Side-chain edits in a minibinder against a bacterial DUF433 domain-containing protein

The target is a DUF433 domain-containing protein from bacteria, with this sequence: METTLLNRITNNPAILTGKPVIRGMRISVEQILKMLARGISHEDILEEFPLLEDDDIKACLVYAANMISHDVERA

The starting minibinder has this sequence: SGHLKRALELMKLLYLAVGEKVIDEFIKEQEEAIKNGVKSTDVISEKGFEKFKKLYKKVKKIVAAERKAAQ

Backbone model:
Amino acid sequence: METTLLNRITNNPAILTGKPVIRGMRISVEQILKMLARGISHEDILEEFPLLEDDDIKACLVYAANMISHDVERA
Amino acid sequence: SGHLKRALELMKLLYLAVGEKVIDEFIKEQEEAIKNGVKSTDVISEKGFEKFKKLYKKVKKIVAAERKAAQ
């Protein structure tokens, strides 16, 4: 699993009320996952958000898997 | 509980976002790490991983049923 990718995801109360965001930008993990789920390609996401890198999209996926694991463990 | 509902919603979103191939590969990597004695301290705990796999199987069935109903 890509542990260095998780460093790309940050939580700051001043940004989107503390939602997980990419490298301090106002672009949330949830936003990226929803775009992917609608069938929007990695290339089209990077075109829409030119400051993003492909590893940022990978970081969203790893972060989501991590969050799912934490939630199911607490259930 | 709220945790289980949130986990289900997020797993469904992840499944739709990346598909089975990506999640199956992630599961294989985690299984190999555990088999080789690597602790999942950076990503998924061993306890959480077993529940993650159970939730993934449930989500696959849910999505398959939804797709069939949409035909």

All structures and binding outcomes described here come from computational prediction, and none has been measured.

Trial 1 applies L10V and L16M to the starting design, which is the first reference, and predicted affinity decreases. Both sit in binder helix 1. L10 lies against target A64, M67 and I68, whereas the shorter valine reaches only I68. M16 keeps the leucine's contact with target A37, and binder L4 loses target A75. Reduced hydrophobic coverage at position 10 is the likelier cause, though the edits are not tested separately.

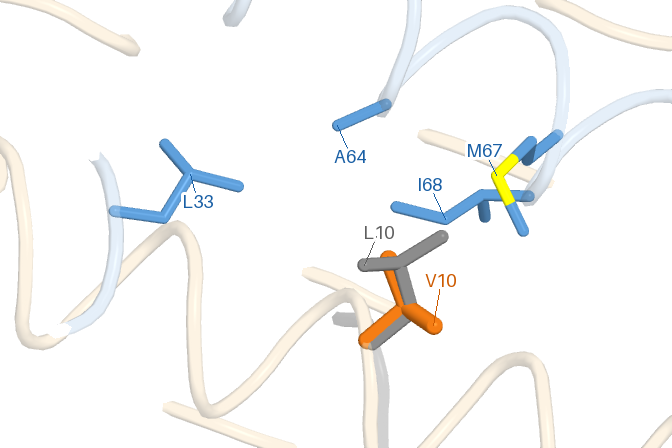
L10V with target L33, A64, M67 and I68, showing the old side chain in gray, the new one in orange and the target residues in blue. The close-ups each come from a single predicted structure, whose polar contacts are dashed; the text counts only contacts that most of the models share.

Trial 2 pairs H3F with M11I, and the modelled interaction gets much weaker. In the reference, these helix 1 residues meet the target's C-terminal stretch: H3 rests on D71, R74 and A75, and M11 on I68. The variant cannot be placed reliably on the target, so there are no new contacts to compare, and this trial alone cannot divide the blame.

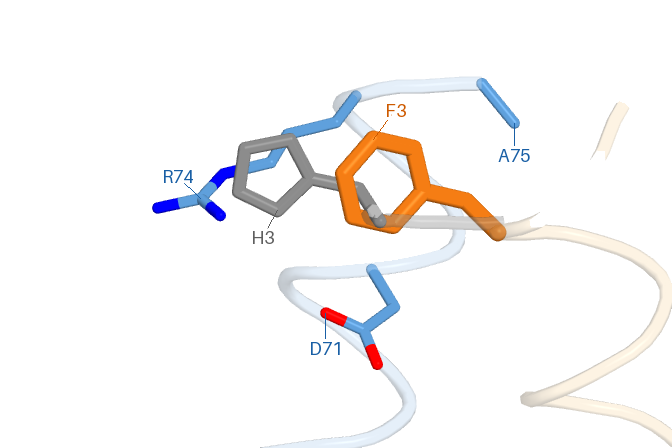
H3F beside target D71, R74 and A75.

Trial 3 makes M11I alone, and predicted affinity again decreases sharply. The methionine's contact with target I68 gives way to an uncertain binding mode, so this edit is damaging even without H3F. Isoleucine is hydrophobic too, but it branches next to the backbone and may fit this helical site less easily than flexible methionine.

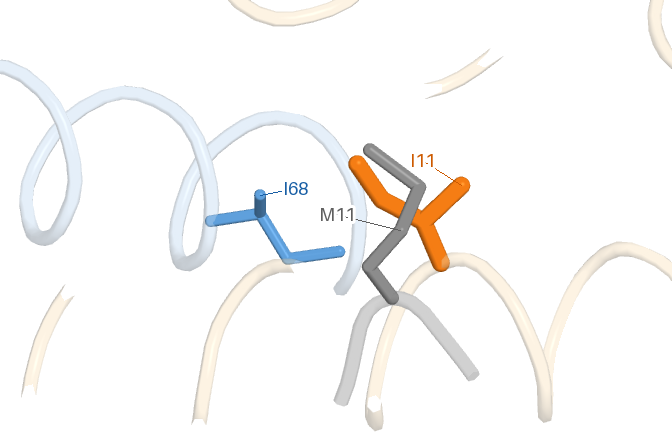
M11I next to target I68.

Trial 4, G48V in binder helix 3, is computed to be unfavorable. The glycine just grazes target S69, V72 and E73, and the valine variant has no dependable placement. A glycine with little contact can still matter by letting two helices approach closely, and a side chain here probably gets in the way.

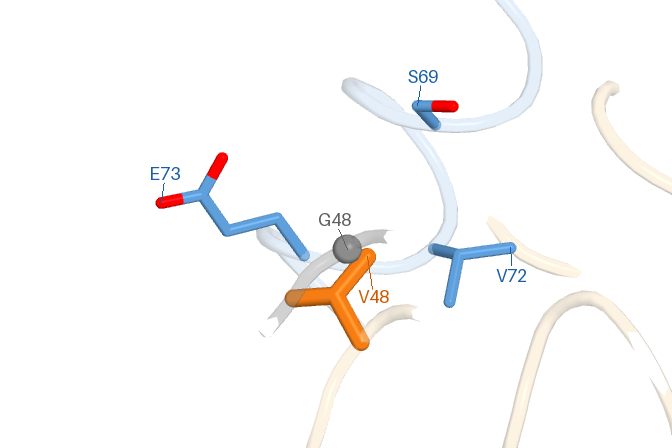
G48V with target S69, V72 and E73.

With F52Y in trial 5, also in helix 3, the design is predicted to bind much more tightly and becomes the reference. Phenylalanine touches target A65 and I68, while tyrosine keeps only I68. Elsewhere, binder L14 gains target A65, I44 gains target E73, and S45 adds a backbone hydrogen bond to E73. Binder L10, A17 and F26 lose target A64, A37 and A65, respectively. The added hydroxyl may suit a partly exposed site, but it shows no hydrogen bond to the target, and the contacts do not explain so large a gain.

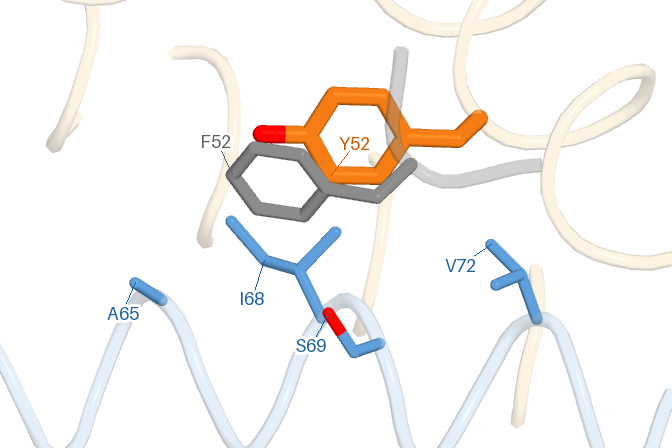
F52Y among target A65, I68, S69 and V72.

Trial 6 combines I44L and K51G, and predicted affinity increases, so both join the reference. In the binder loop before helix 3, I44 contacts target S69 and E73, whereas leucine settles on A65, N66 and S69. K51, in helix 3, lies against target V72 and hydrogen bonds to the backbone of A75, while glycine only brushes V72. The whole binder shifts: its A7 gains target I68, and its L10 and L14 gain A64. In exchange, L14 leaves target A65 and I68, and binder H3 loses a hydrogen bond to D71. The new seating may suit the target helix better, but neither edit can be credited alone.

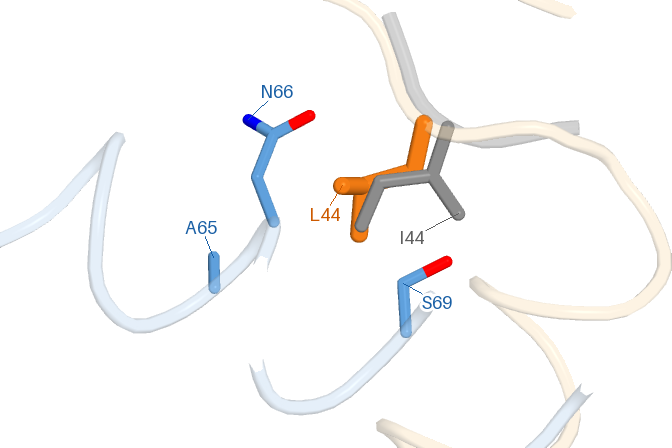
I44L with target A65, N66 and S69, the old binder superimposed on the new pose.

Trial 7, A7L in helix 1, is predicted to diminish binding severely. The alanine sits directly against target I68, and with leucine no trustworthy complex emerges. A methyl group probably fills the available space already, so extra hydrophobic bulk would push the helices apart.

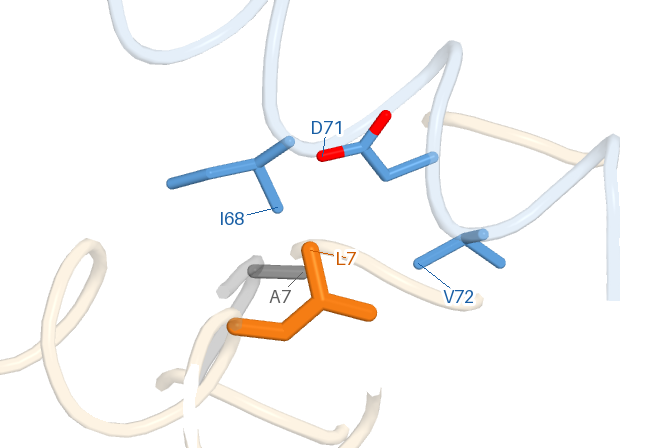
A7L facing target I68, D71 and V72.

Trial 8 introduces S1M and T41W, and the modelled interaction gets far weaker. Neither residue at the binder's N-terminus holds a steady target contact. Loop residue T41 skims target T4, L6 and N66, and tryptophan makes fuller contact with T4 and L6, while binder V18 picks up target L61. However, binder D42 loses its packing on target T4 and L5 and its hydrogen bond to the L5 backbone. The large ring plausibly dislodges a useful neighbor, although T41W is not tested alone.

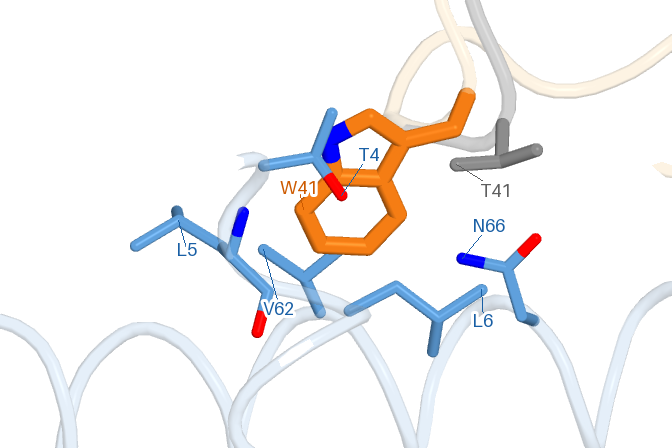
T41W near target T4, L5, L6, V62 and N66.

Trial 9 tries G48E, which is computed to be strongly unfavorable. In this reference, G48 forms a backbone hydrogen bond to target E73, and the glutamate variant has no well-defined position on the target. Repulsion from E73 could contribute, but since neutral valine also fares poorly, lack of room is the simpler inference.

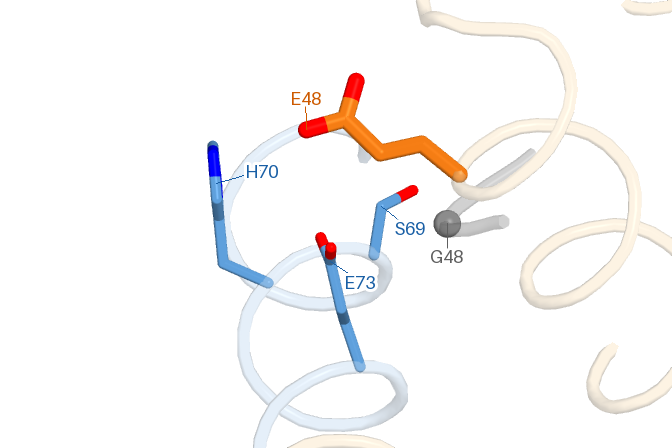
G48E alongside target S69, H70 and E73.

Trial 10, V18F in helix 1, is predicted to boost binding and is carried into the reference. Valine has no consistent target contact here, whereas phenylalanine reaches target L33, L36, I57 and L61. These aliphatic side chains form a hydrophobic patch spanning two target helices, and the ring appears long enough to cover surface that valine leaves unused. Binder H3 also regains its hydrogen bond to target D71, while G48 loses its bond to E73.

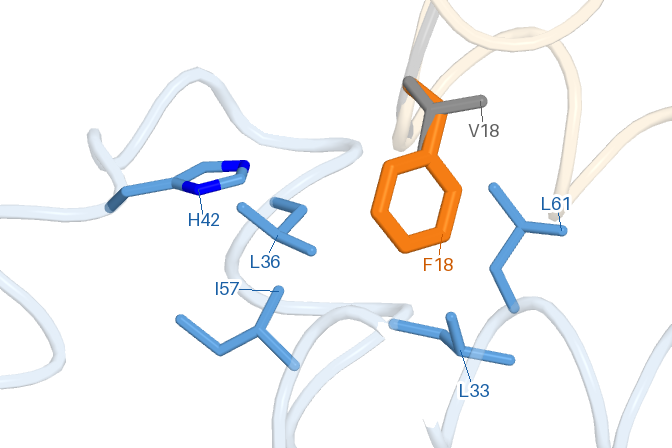
V18F with target L33, L36, H42, I57 and L61.

In trial 11, A17L, predicted affinity decreases steeply. Alanine and leucine at this helix 1 position touch the same target residues, L33, L36 and A37, so the larger group finds no new partner. Further along the helix, binder H3 loses its hydrogen bond to target D71, A7 loses I68 and L10 loses A64. This suggests that leucine acts as a wedge, lifting the rest of the helix.

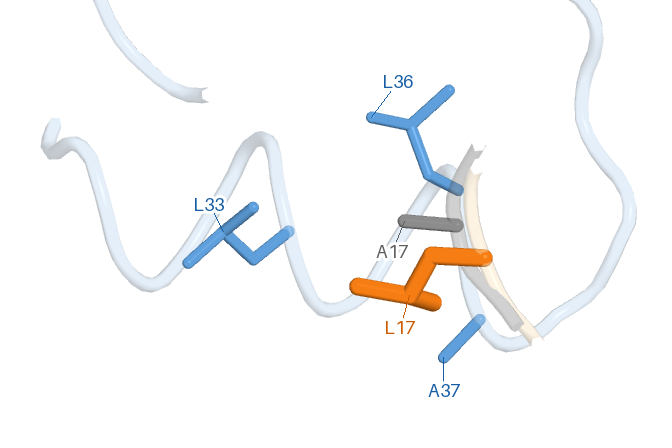
A17L against target L33, L36 and A37.

Trial 12, Y52T, leaves predicted affinity about the same, and the reference keeps tyrosine. Y52 now touches target A65 and I68. Threonine retains I68, and binder L14 gains target L33. The aromatic ring therefore seems dispensable in this background. Both residues carry a hydroxyl, which fits a preference for some polarity here, although threonine is never compared directly with phenylalanine.

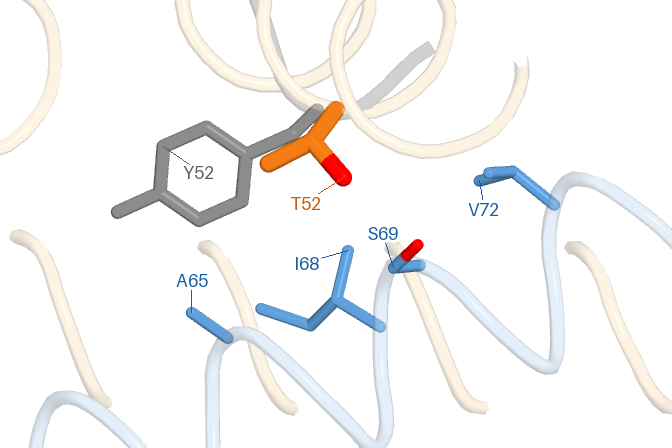
Y52T beside target A65, I68, S69 and V72.

The L44Y variant of trial 13 is predicted to bind more weakly. Tyrosine meets the same target residues as leucine, A65, N66 and S69, and binder V43 gains N66. But binder D42 loses target T4 and its hydrogen bond to the L5 backbone, and binder A7 loses I68. As in trial 8, a large aromatic group in this loop comes with a loosened D42, which hints that the loop's shape matters more than added surface.

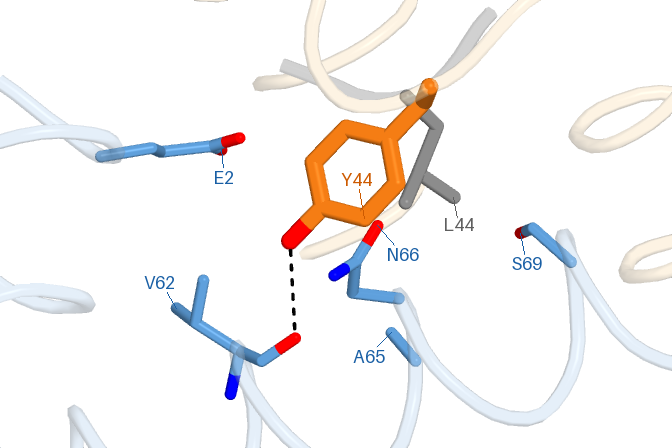
L44Y with target E2, V62, A65, N66 and S69.

Trial 14 tests A17M, and the modelled interaction gets much weaker. Methionine keeps the alanine's contacts with target L33, L36 and A37, and binder L14 gains I68. Meanwhile binder A7, L13 and L16 lose target I68, K34 and A37, respectively. Even a flexible, unbranched side chain seems too large to let helix 1 lie flat.

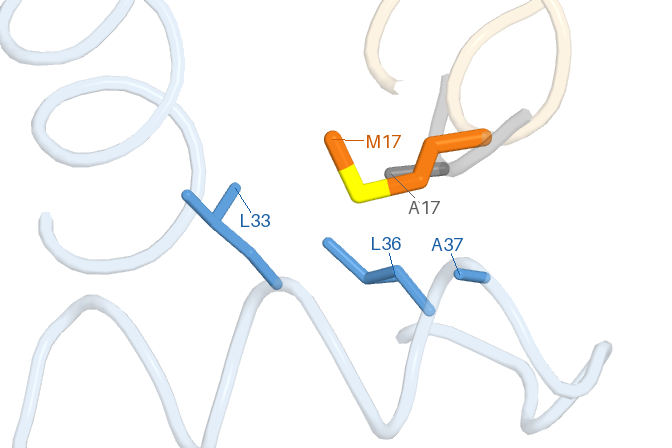
A17M next to target L33, L36 and A37.

Trial 15, M11S, is computed to be roughly neutral and is not kept. Serine scarcely reaches target I68, on which methionine rests, and binder G48 recovers its backbone hydrogen bond to target E73. Since most of the side chain can go at little cost, the M11I result more likely reflects an awkward shape than lost packing, with the caveat that it comes from an earlier reference.

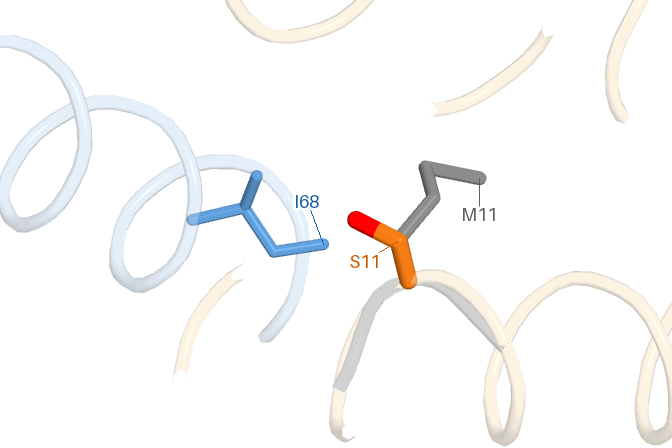
M11S near target I68.

With M11L in trial 16, the modelled interaction is essentially unchanged, so methionine stays. Leucine preserves the contact with target I68. Binder L4 gains target A75, L14 gains L33, and G48 makes its backbone hydrogen bond to E73, yet these additions bring no clear benefit. Leucine and isoleucine are isomers, so their different outcomes support the idea that branching close to the backbone is the problem at position 11.

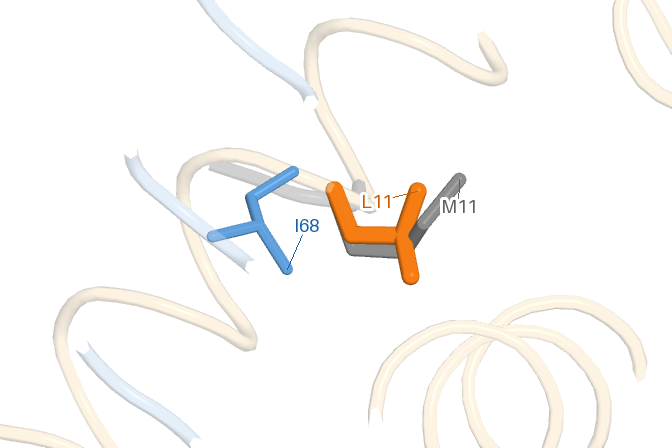
M11L beside target I68.

Trial 17, A17W, is predicted to diminish binding greatly. Tryptophan keeps target L36 and reaches I57, but gives up the alanine's contacts with L33 and A37. Binder H3, L10 and L13 also lose target A75, A64 and L33, respectively. Leucine, methionine and tryptophan differ in shape, yet each disturbs contacts along helix 1, which points to a size limit at position 17.

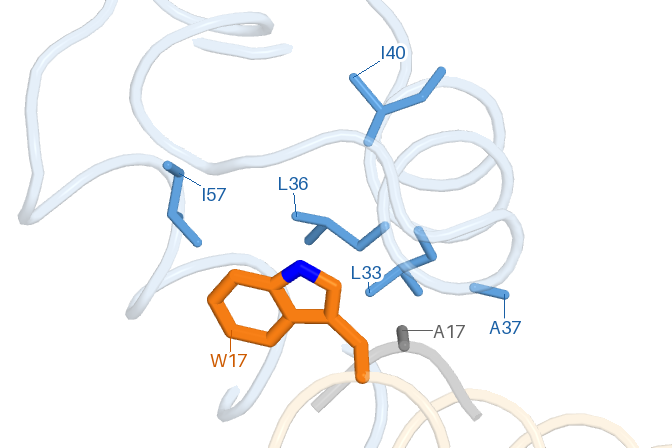
A17W among target L33, L36, A37, I40 and I57.

Trial 18 makes L13V in helix 1, with little change in predicted affinity, and the reference keeps leucine. L13 lies across target L33 and K34, while valine makes only glancing contact with L33 and A37. Binder A17 loses target L33, and binder L4 gains A75. The leucine's packing apparently contributes little or is easily compensated.

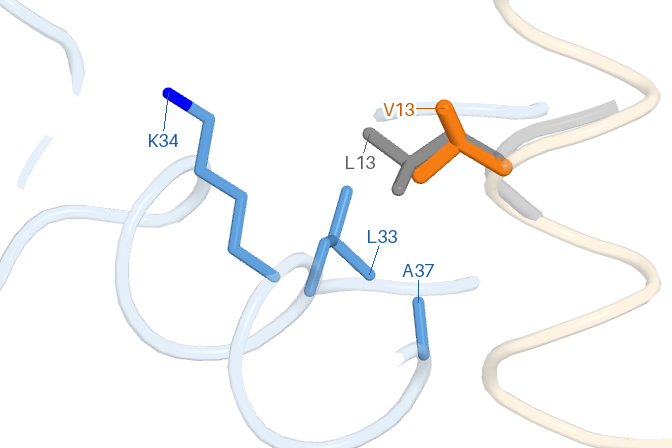
L13V with target L33, K34 and A37.

The H3N variant of trial 19 is predicted to bind about as tightly as the reference and is not adopted. Histidine hydrogen bonds to target D71 and rests against D71, R74 and A75. Asparagine keeps only the packing on D71, while binder L4 picks up A75. This end of the interface seems forgiving, at least toward a smaller polar residue.

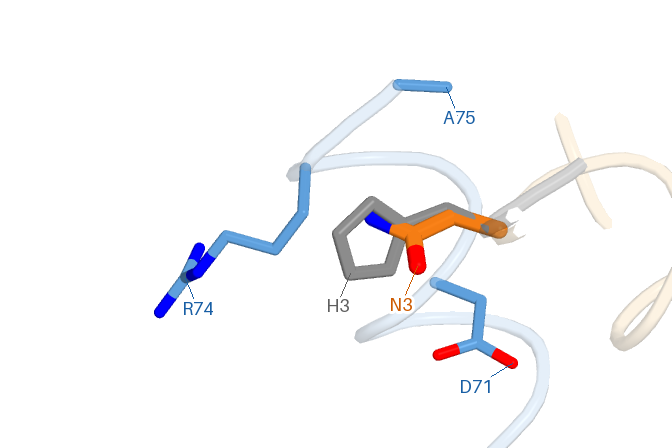
H3N near target D71, R74 and A75.

The best design overall is the one from trial 10, which carries V18F, I44L, K51G and F52Y and is predicted to bind far more tightly than the start. Its sequence is: SGHLKRALELMKLLYLAFGEKVIDEFIKEQEEAIKNGVKSTDVLSEKGFEGYKKLYKKVKKIVAAERKAAQ

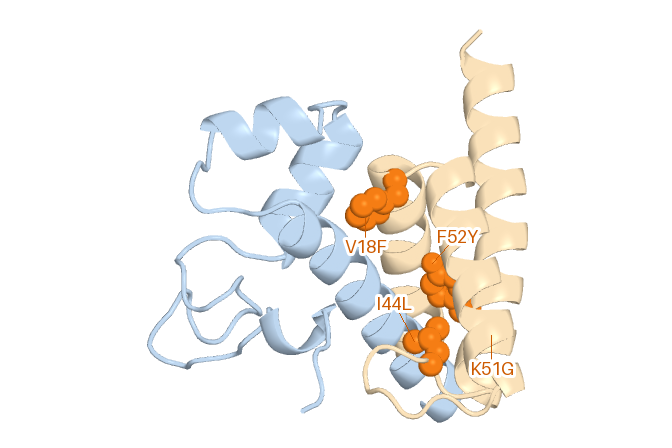
The whole final complex, with the target in pale blue, the binder in pale orange and the side chains that differ from the start as orange spheres.

For this target, the predictions favor a closely seated hydrophobic helix. Binder A7, L10 and L14 cover target L61, A64 and I68, and a large aromatic residue at binder position 18 fills the patch formed by target L33, L36, I57 and L61. Leucine at position 44, introduced together with glycine at 51, suits target A65, N66 and S69. At position 52, tyrosine is strongly favored over phenylalanine, and threonine does about as well as tyrosine.

Polar contacts surround this core in the model. Binder D42 hydrogen bonds to the backbone of target L5 and L6, binder S45 hydrogen bonds to target E73, and binder R6 and E29 form salt bridges with target D71 and K58. None is edited directly, but both variants that loosen D42 have lower predicted affinity.

The predictions also favor keeping binder A7, A17 and G48 small, since every enlargement tried there is unfavorable. They argue against isoleucine at 11 and tyrosine at 44, and, less certainly because those edits come in pairs, against valine at 10 and tryptophan at 41. There is more freedom at position 3 for asparagine, at 11 for serine or leucine, and at 13 for valine. Added bulk is favored where a side chain falls short of a hydrophobic patch, and disfavored where a small residue already meets the target.